The target was the thioredoxin domain of chloroplast thioredoxin M2 from Arabidopsis thaliana: CEAQETTTDIQVVNDSTWDSLVLKATGPVVVDFWAPWCGPCKMIDPLVNDLAQHYTGKIKFYKLNTDESPNTPGQYGVRSIPTIMIFVGGEKKDTIIGAVPKTTLTSSLDKFLP

The starting design was a 72-residue minibinder: SNEEVRELMEFTRNGLRKYDGSDEEIRSILRHQYRVARENYGVSKEEARRLFYEYLGDFLRDDAEAVFAELQ

Predicted structure:
Amino acid sequence: CEAQETTTDIQVVNDSTWDSLVLKATGPVVVDFWAPWCGPCKMIDPLVNDLAQHYTGKIKFYKLNTDESPNTPGQYGVRSIPTIMIFVGGEKKDTIIGAVPKTTLTSSLDKFLP
Amino acid sequence: SNEEVRELMEFTRNGLRKYDGSDEEIRSILRHQYRVARENYGVSKEEARRLFYEYLGDFLRDDAEAVFAELQ
């Protein structure tokens, strides 16, 4: 059975891979902070998957499960989920808190396209 | 703006219509989205309640007062 085209393509990042995948990435990176208990997170999963597909080759998307990787959320002050953070050159450039429409997310993400 | 708020409300309604979860999970989404409307979009308490009944009435039913009682 083929995996769903959009839901299994977003790679996981965790506390141990954060430095190499996010901080040392050569282009823009989006991290979706979520947890399995989070209803609003599950509600936006299709949207996040659509965005990852839309920005393929331009912006790398990761998901971080805050239950399994608590250190990174603590380091960046994540106090509610979903939270989406945008990193460029290892630096946080934007934080989008809450379950928001696609246009709100694309308005931020488009700023980081070449 | 009024258009952005309507977009948020339609986004929330569409998300809830597709959501397959418990009543408590739906309530948590409603509470979350109320705070998004208030904090991210600057919607007043009165307007947020009006919009929630208008767009999300099917999801509020017996939970409406519980949702709004916990929120400022």

The site on the target was largely hydrophobic. One side was a helical stretch carrying G39, P40, K42, M43, I44 and L47. The other ran from strand residue I97 through a loop, G98 to P101, and on to T103. The structures and every gain or loss in binding came from computation, and none was checked by experiment.

Round one was F11S/Y19W/Q33M. The binder's F11, on helix 1, had nestled among target M43, I44, L47, A99, V100 and P101. Its loop residue Y19 had touched target K42 and M43, and Q33, on helix 2, had met M43 and hydrogen-bonded to the A99 backbone. The design ranked far lower, with no reliable placement on the target. Serine probably left a hydrophobic patch uncovered, though no swap was tested alone.

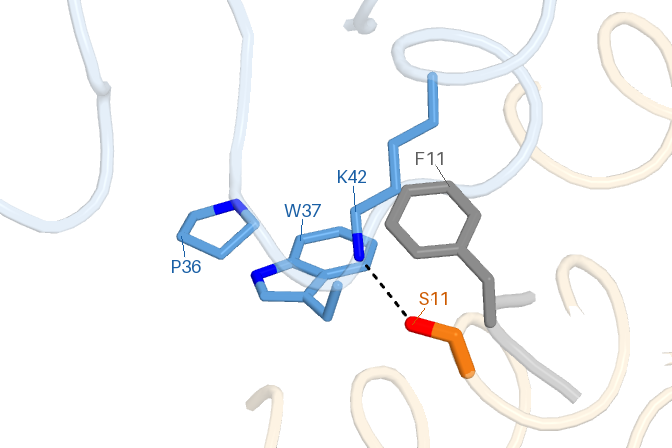
F11S near target P36, W37 and K42, with the binders superimposed, the old side chain gray, the new one orange and target residues blue. Here and below, any dashes link polar atoms that lie close in one sampled model; only those that persist from model to model count as bonds in the text.

In round two, E7T/L8F/S28M/I29N, binder E7 and L8 had rested on target P101, with E7 also hydrogen-bonding to T103. Binder S28 had grazed target G39 and P40, while I29 covered both and M43. The modelled interface deteriorated sharply, leaving the pose uncertain. Polar asparagine may have been a poor match for that nonpolar surface.

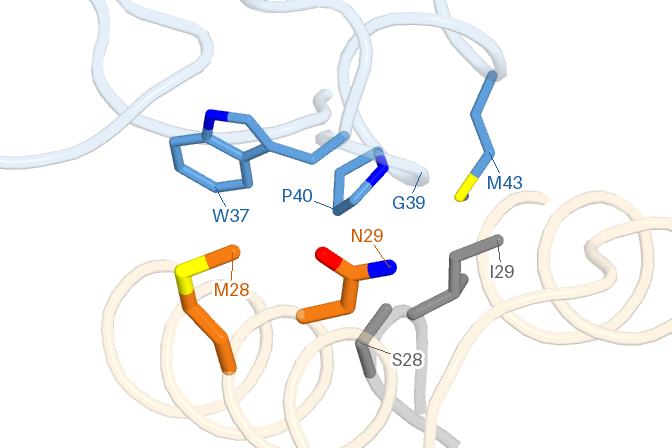
I29N and S28M with target W37, G39, P40 and M43.

Round three brought L8Y/V36W/N40F. Binder L8 had touched target P101, V36 had skimmed G98 to V100, and N40 had hydrogen-bonded to the I97 backbone. This was expected to be a much weaker binder. No dependable pose emerged, so crowding by the aromatic rings was only a guess.

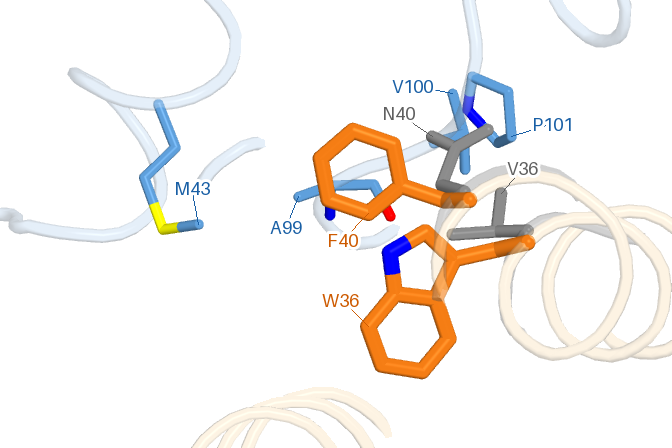
V36W and N40F, binders superimposed, near target M43 and A99 to P101.

Round four, S28H/I29V/N40L, changed helix 2 residues that had faced target G39, P40, M43 and I97. It ranked far lower. Binder H28 settled on target P40, but V29 no longer reached M43, and L40 lost the hydrogen bond to I97. Binder Y19 also left target K42 and M43. Those losses probably outweighed the gains.

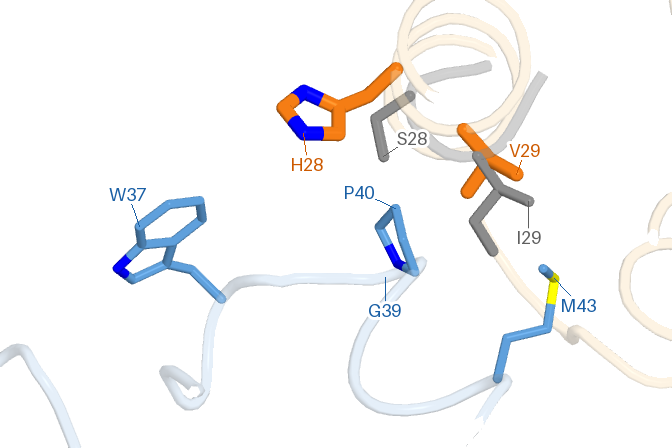
I29V and S28H beside target W37, G39, P40 and M43.

Round five was F11M/H32M/Y41S. Binder F11 had filled the hydrophobic patch, H32 had touched target P40 and G98 while hydrogen-bonding to the A99 backbone, and Y41 had brushed V100, P101 and T104. The modelled interface deteriorated badly and the docking became unreliable, perhaps because three rings and their packing went at once.

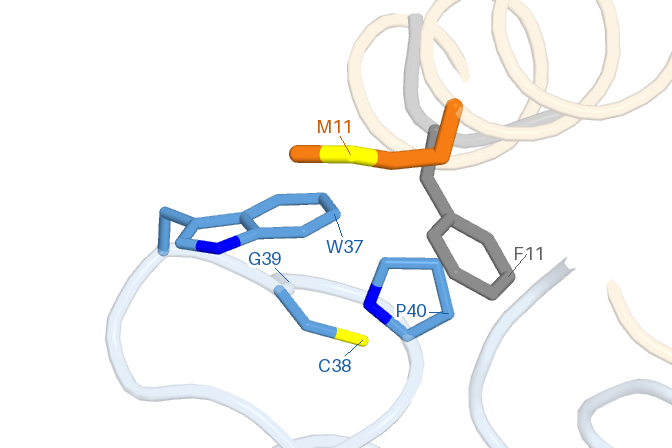
F11M, binders superimposed, near target W37 to P40.

With N14D/S28E/H32N/Q33D, round six replaced both binder residues that bonded to the target's A99 backbone, along with S28, near target P40, and N14, which had no stable contact. A much weaker binder was expected, and its position was unresolved. Aspartate cannot normally donate a side-chain hydrogen bond, and burying its charge near target M43 may have been costly.

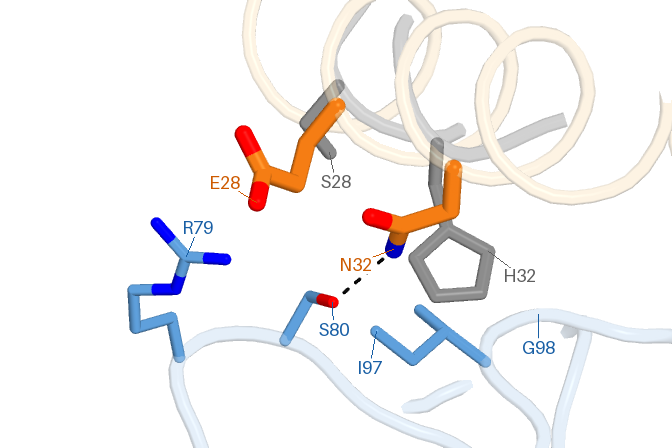
H32N and S28E, binders superimposed, near target R79, S80, I97 and G98.

Round seven tried G15T/Y19F/D20N/E46R. Binder G15 had just reached target M43, Y19 had lain on K42 and M43, and the other two had no lasting contact. The design probably ranked lower. Binder T15 gained packing on target M43, but F19 kept only K42, and E7 and F11 both lost some packing. The added bulk at 15 may have nudged helix 1.

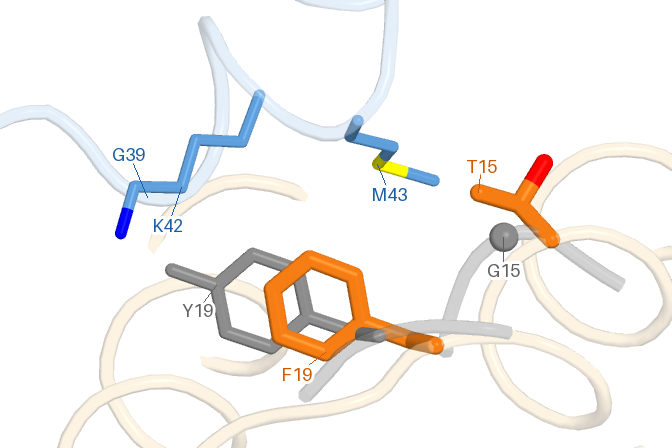
Y19F and G15T with target G39, K42 and M43.

Round eight, still built on the starting design, was N2R/Y19F/N40Q. Binder N2 had no steady partner, Y19 had lain on target K42 and M43, and N40 had bonded to I97. The modelled interface improved, and this design became the parent for further swaps. Binder F19 kept both contacts, Q40 kept the hydrogen bond and added packing on target I97, and E25 now leaned on K42. Glutamine's reach or phenylalanine's less polar ring might have helped, but neither was isolated.

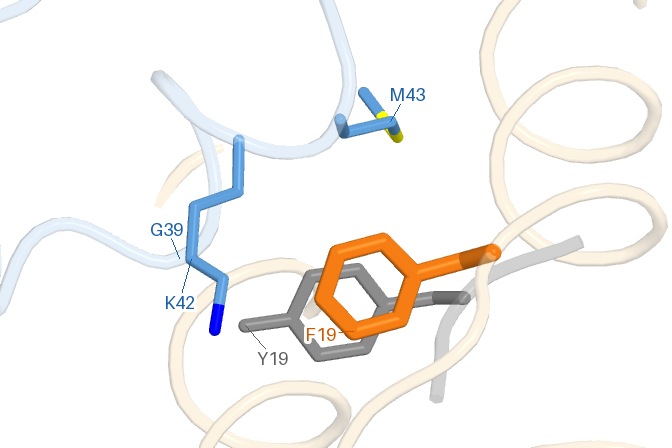
Y19F beside target G39, K42 and M43.

In round nine, L8K/F11G/H32I, the parent's L8 had grazed target A99 and P101, F11 had covered the hydrophobic patch, and H32 had met P40 and the A99 backbone. The result ranked far lower, without a trustworthy pose. Glycine presumably left a hole where the ring had been, and it also tends to loosen helices.

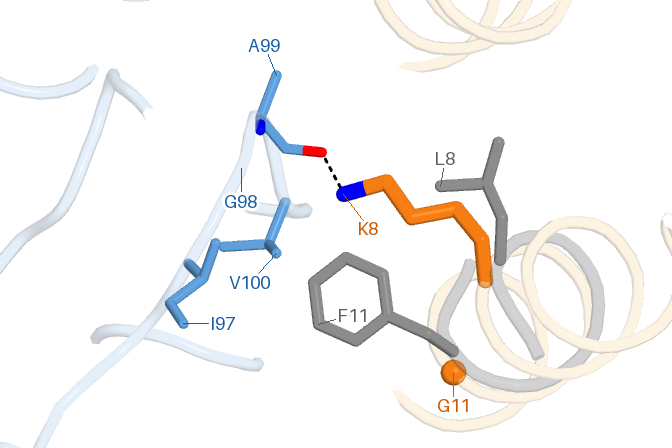
F11G and L8K, binders superimposed, near target I97 to V100.

Round ten, L8F/G15F/H32S, altered the binder's light contacts at 8 and 15, and H32's hold on target P40 and A99. It ranked about level, so the parent stayed. Binder F8 lay on target P101 and F15 on K42 and M43, while F19 and I29 lost M43. Binder S32 kept P40 but not the hydrogen bond. New packing may have offset the losses.

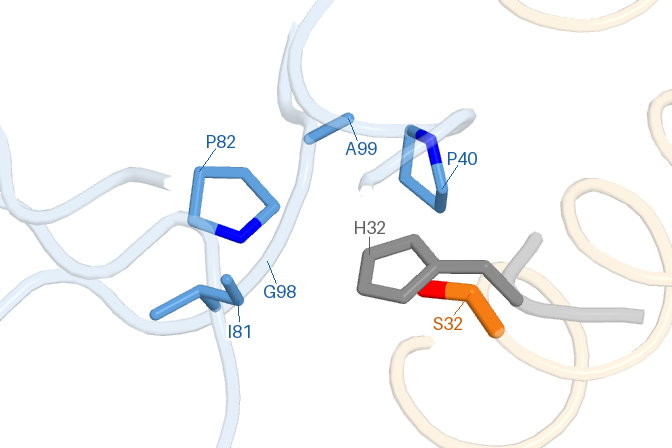
H32S with target P40, I81, P82, G98 and A99.

Round eleven was F11I/L16V/F19L. All three binder residues had reached target M43, though L16 only faintly. This was expected to be a far weaker binder. Binder L19 kept its contacts, but I11 touched only target V100 and P101, V16 had no stable partner, and H32 and Q40 lost their hydrogen bonds. Isoleucine seemed too short to bridge both sides of the site.

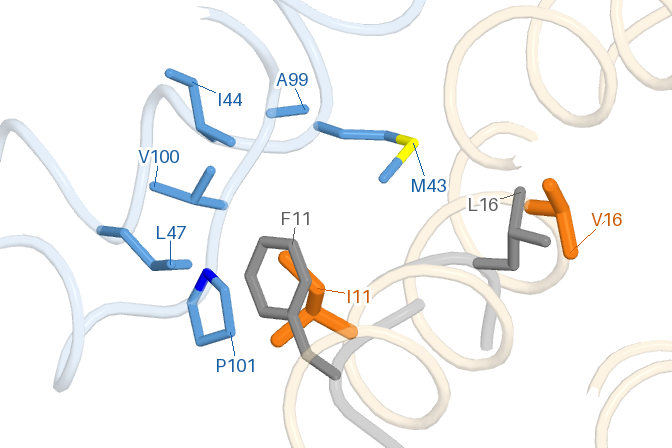
F11I and L16V with target M43, I44, L47 and A99 to P101.

In round twelve, F19Y/I29F/Q40Y, binder F19 had touched target K42 and M43, I29 had covered G39, P40 and M43, and Q40 had bonded to I97. The modelled interface deteriorated severely, with no clear docking. Since the starting design had accommodated Y19, the new rings at 29 and 40 were the likelier causes.

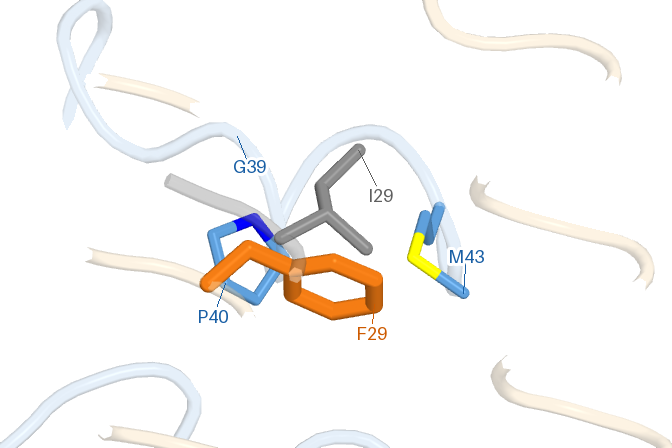
I29F beside target G39, P40 and M43.

Round thirteen, I29S/Q33V/V36F, ran along helix 2, where I29 had covered target P40 and its neighbours, Q33 had bonded to A99, and V36 had skimmed G98 and A99. It ranked far lower and could not be placed with confidence. Serine offers little nonpolar surface and valine no side-chain hydrogen bond, and either could have mattered, as could the ring's bulk.

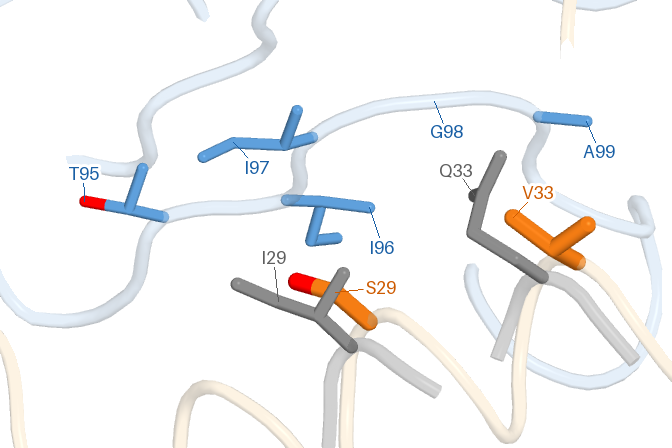
I29S and Q33V, binders superimposed, near target T95 to A99.

Round fourteen brought D20K/V36L/A64L. Of these binder residues, only V36 had touched the target, lightly, at G98 and A99. The design was expected to be a stronger binder and became the parent. Binder L36 now rested on target V100 and F11 regained I44, although Q40 lost its packing on I97. Leucine's longer reach was a plausible reason, but K20 and L64 could have acted without direct contact.

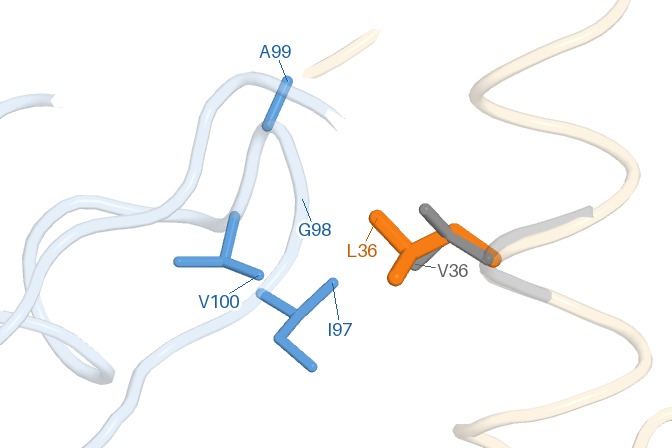
V36L with target I97 to V100.

In round fifteen, T12Q/F19M/H32N, binder T12 had brushed target M43, F19 had lain on K42 and M43, and H32 had engaged P40, G98 and A99. The modelled interface deteriorated greatly. Binder Q12 packed against target M43, but M19 made only glancing contact and N32 kept just P40. Binder F11 and I29 lost packing too, so the gain was apparently too small to compensate.

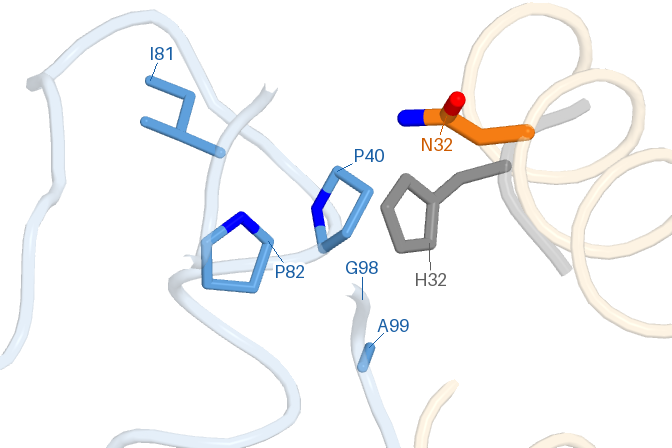
H32N with target P40, I81, P82, G98 and A99.

Round sixteen, K45R/E46R/A66E, changed residues on binder helices 3 and 4 with no regular target contact. The ranking hardly moved, and the parent was kept. Binder K20 gained a backbone hydrogen bond with target K42, but the new side chains stayed out of the interface, which likely explained the tie.

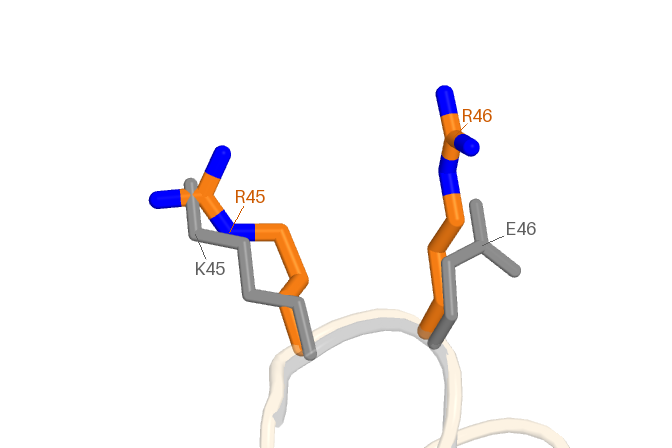
K45R and E46R, with no target residue near enough to draw.

Round seventeen was R2N/Q40N/A66E. Only Q40 had a steady partner, the target's I97 backbone. Predicted binding was essentially unchanged, and the parent stayed. Binder N40 merely grazed I97, suggesting that this hydrogen bond counted for little in this parent.

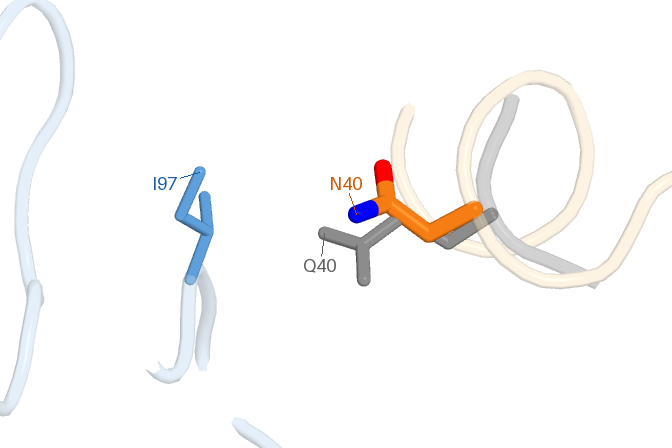
Q40N beside target I97.

Round eighteen, E4A/N14D/E46R/D63F, involved binder residues with no persistent target contact. It ranked slightly higher and became the parent. The new residues made no steady contacts either, so the interface did not explain the small gain.

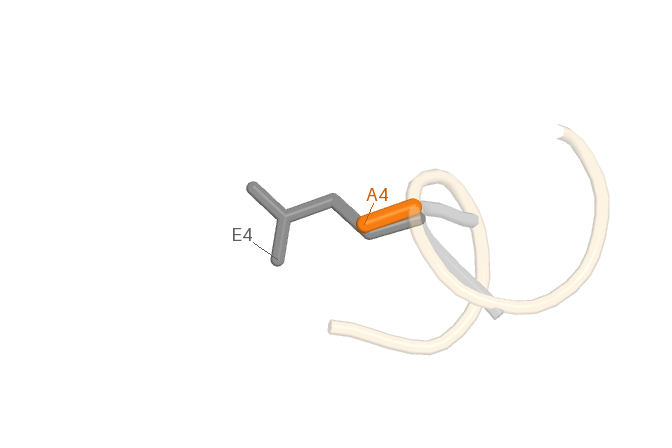
E4A, with no target residue near enough to draw.

That design was the best overall, ranking far higher than the start with a confidently modelled interface. It carried N2R/E4A/N14D/Y19F/D20K/V36L/N40Q/E46R/D63F/A64L, and its sequence was: SREAVRELMEFTRDGLRKFKGSDEEIRSILRHQYRLAREQYGVSKREARRLFYEYLGDFLRDFLEAVFAELQ

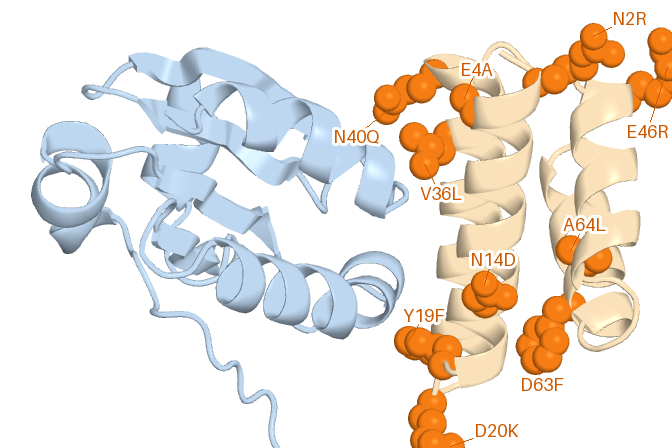
The final complex, with the target pale blue, the binder pale orange and side chains that differ from the start as orange spheres.

So what did this target want? The predictions favored a hydrophobic centre on the binder: phenylalanine at 11 spanning target M43 to P101, phenylalanine at 19 over K42 and M43, isoleucine at 29 on G39, P40 and M43, and leucine at 36 on V100. Around it they favored polar side chains, with binder H32 and Q33 bonding to the target's A99 backbone and an amide at 40 near I97. Binder E7 and E25 held the edges, through a hydrogen bond to target T103 and a salt bridge to K42.

Because swaps always came in groups, the cautions were inferences. The predictions disfavored every design that replaced binder F11, I29 or Q33, put an aromatic ring at 36 or 40, or removed the ring at 19. They tolerated the loss of H32 only once, when serine took its place and new rings at 8 and 15 added packing.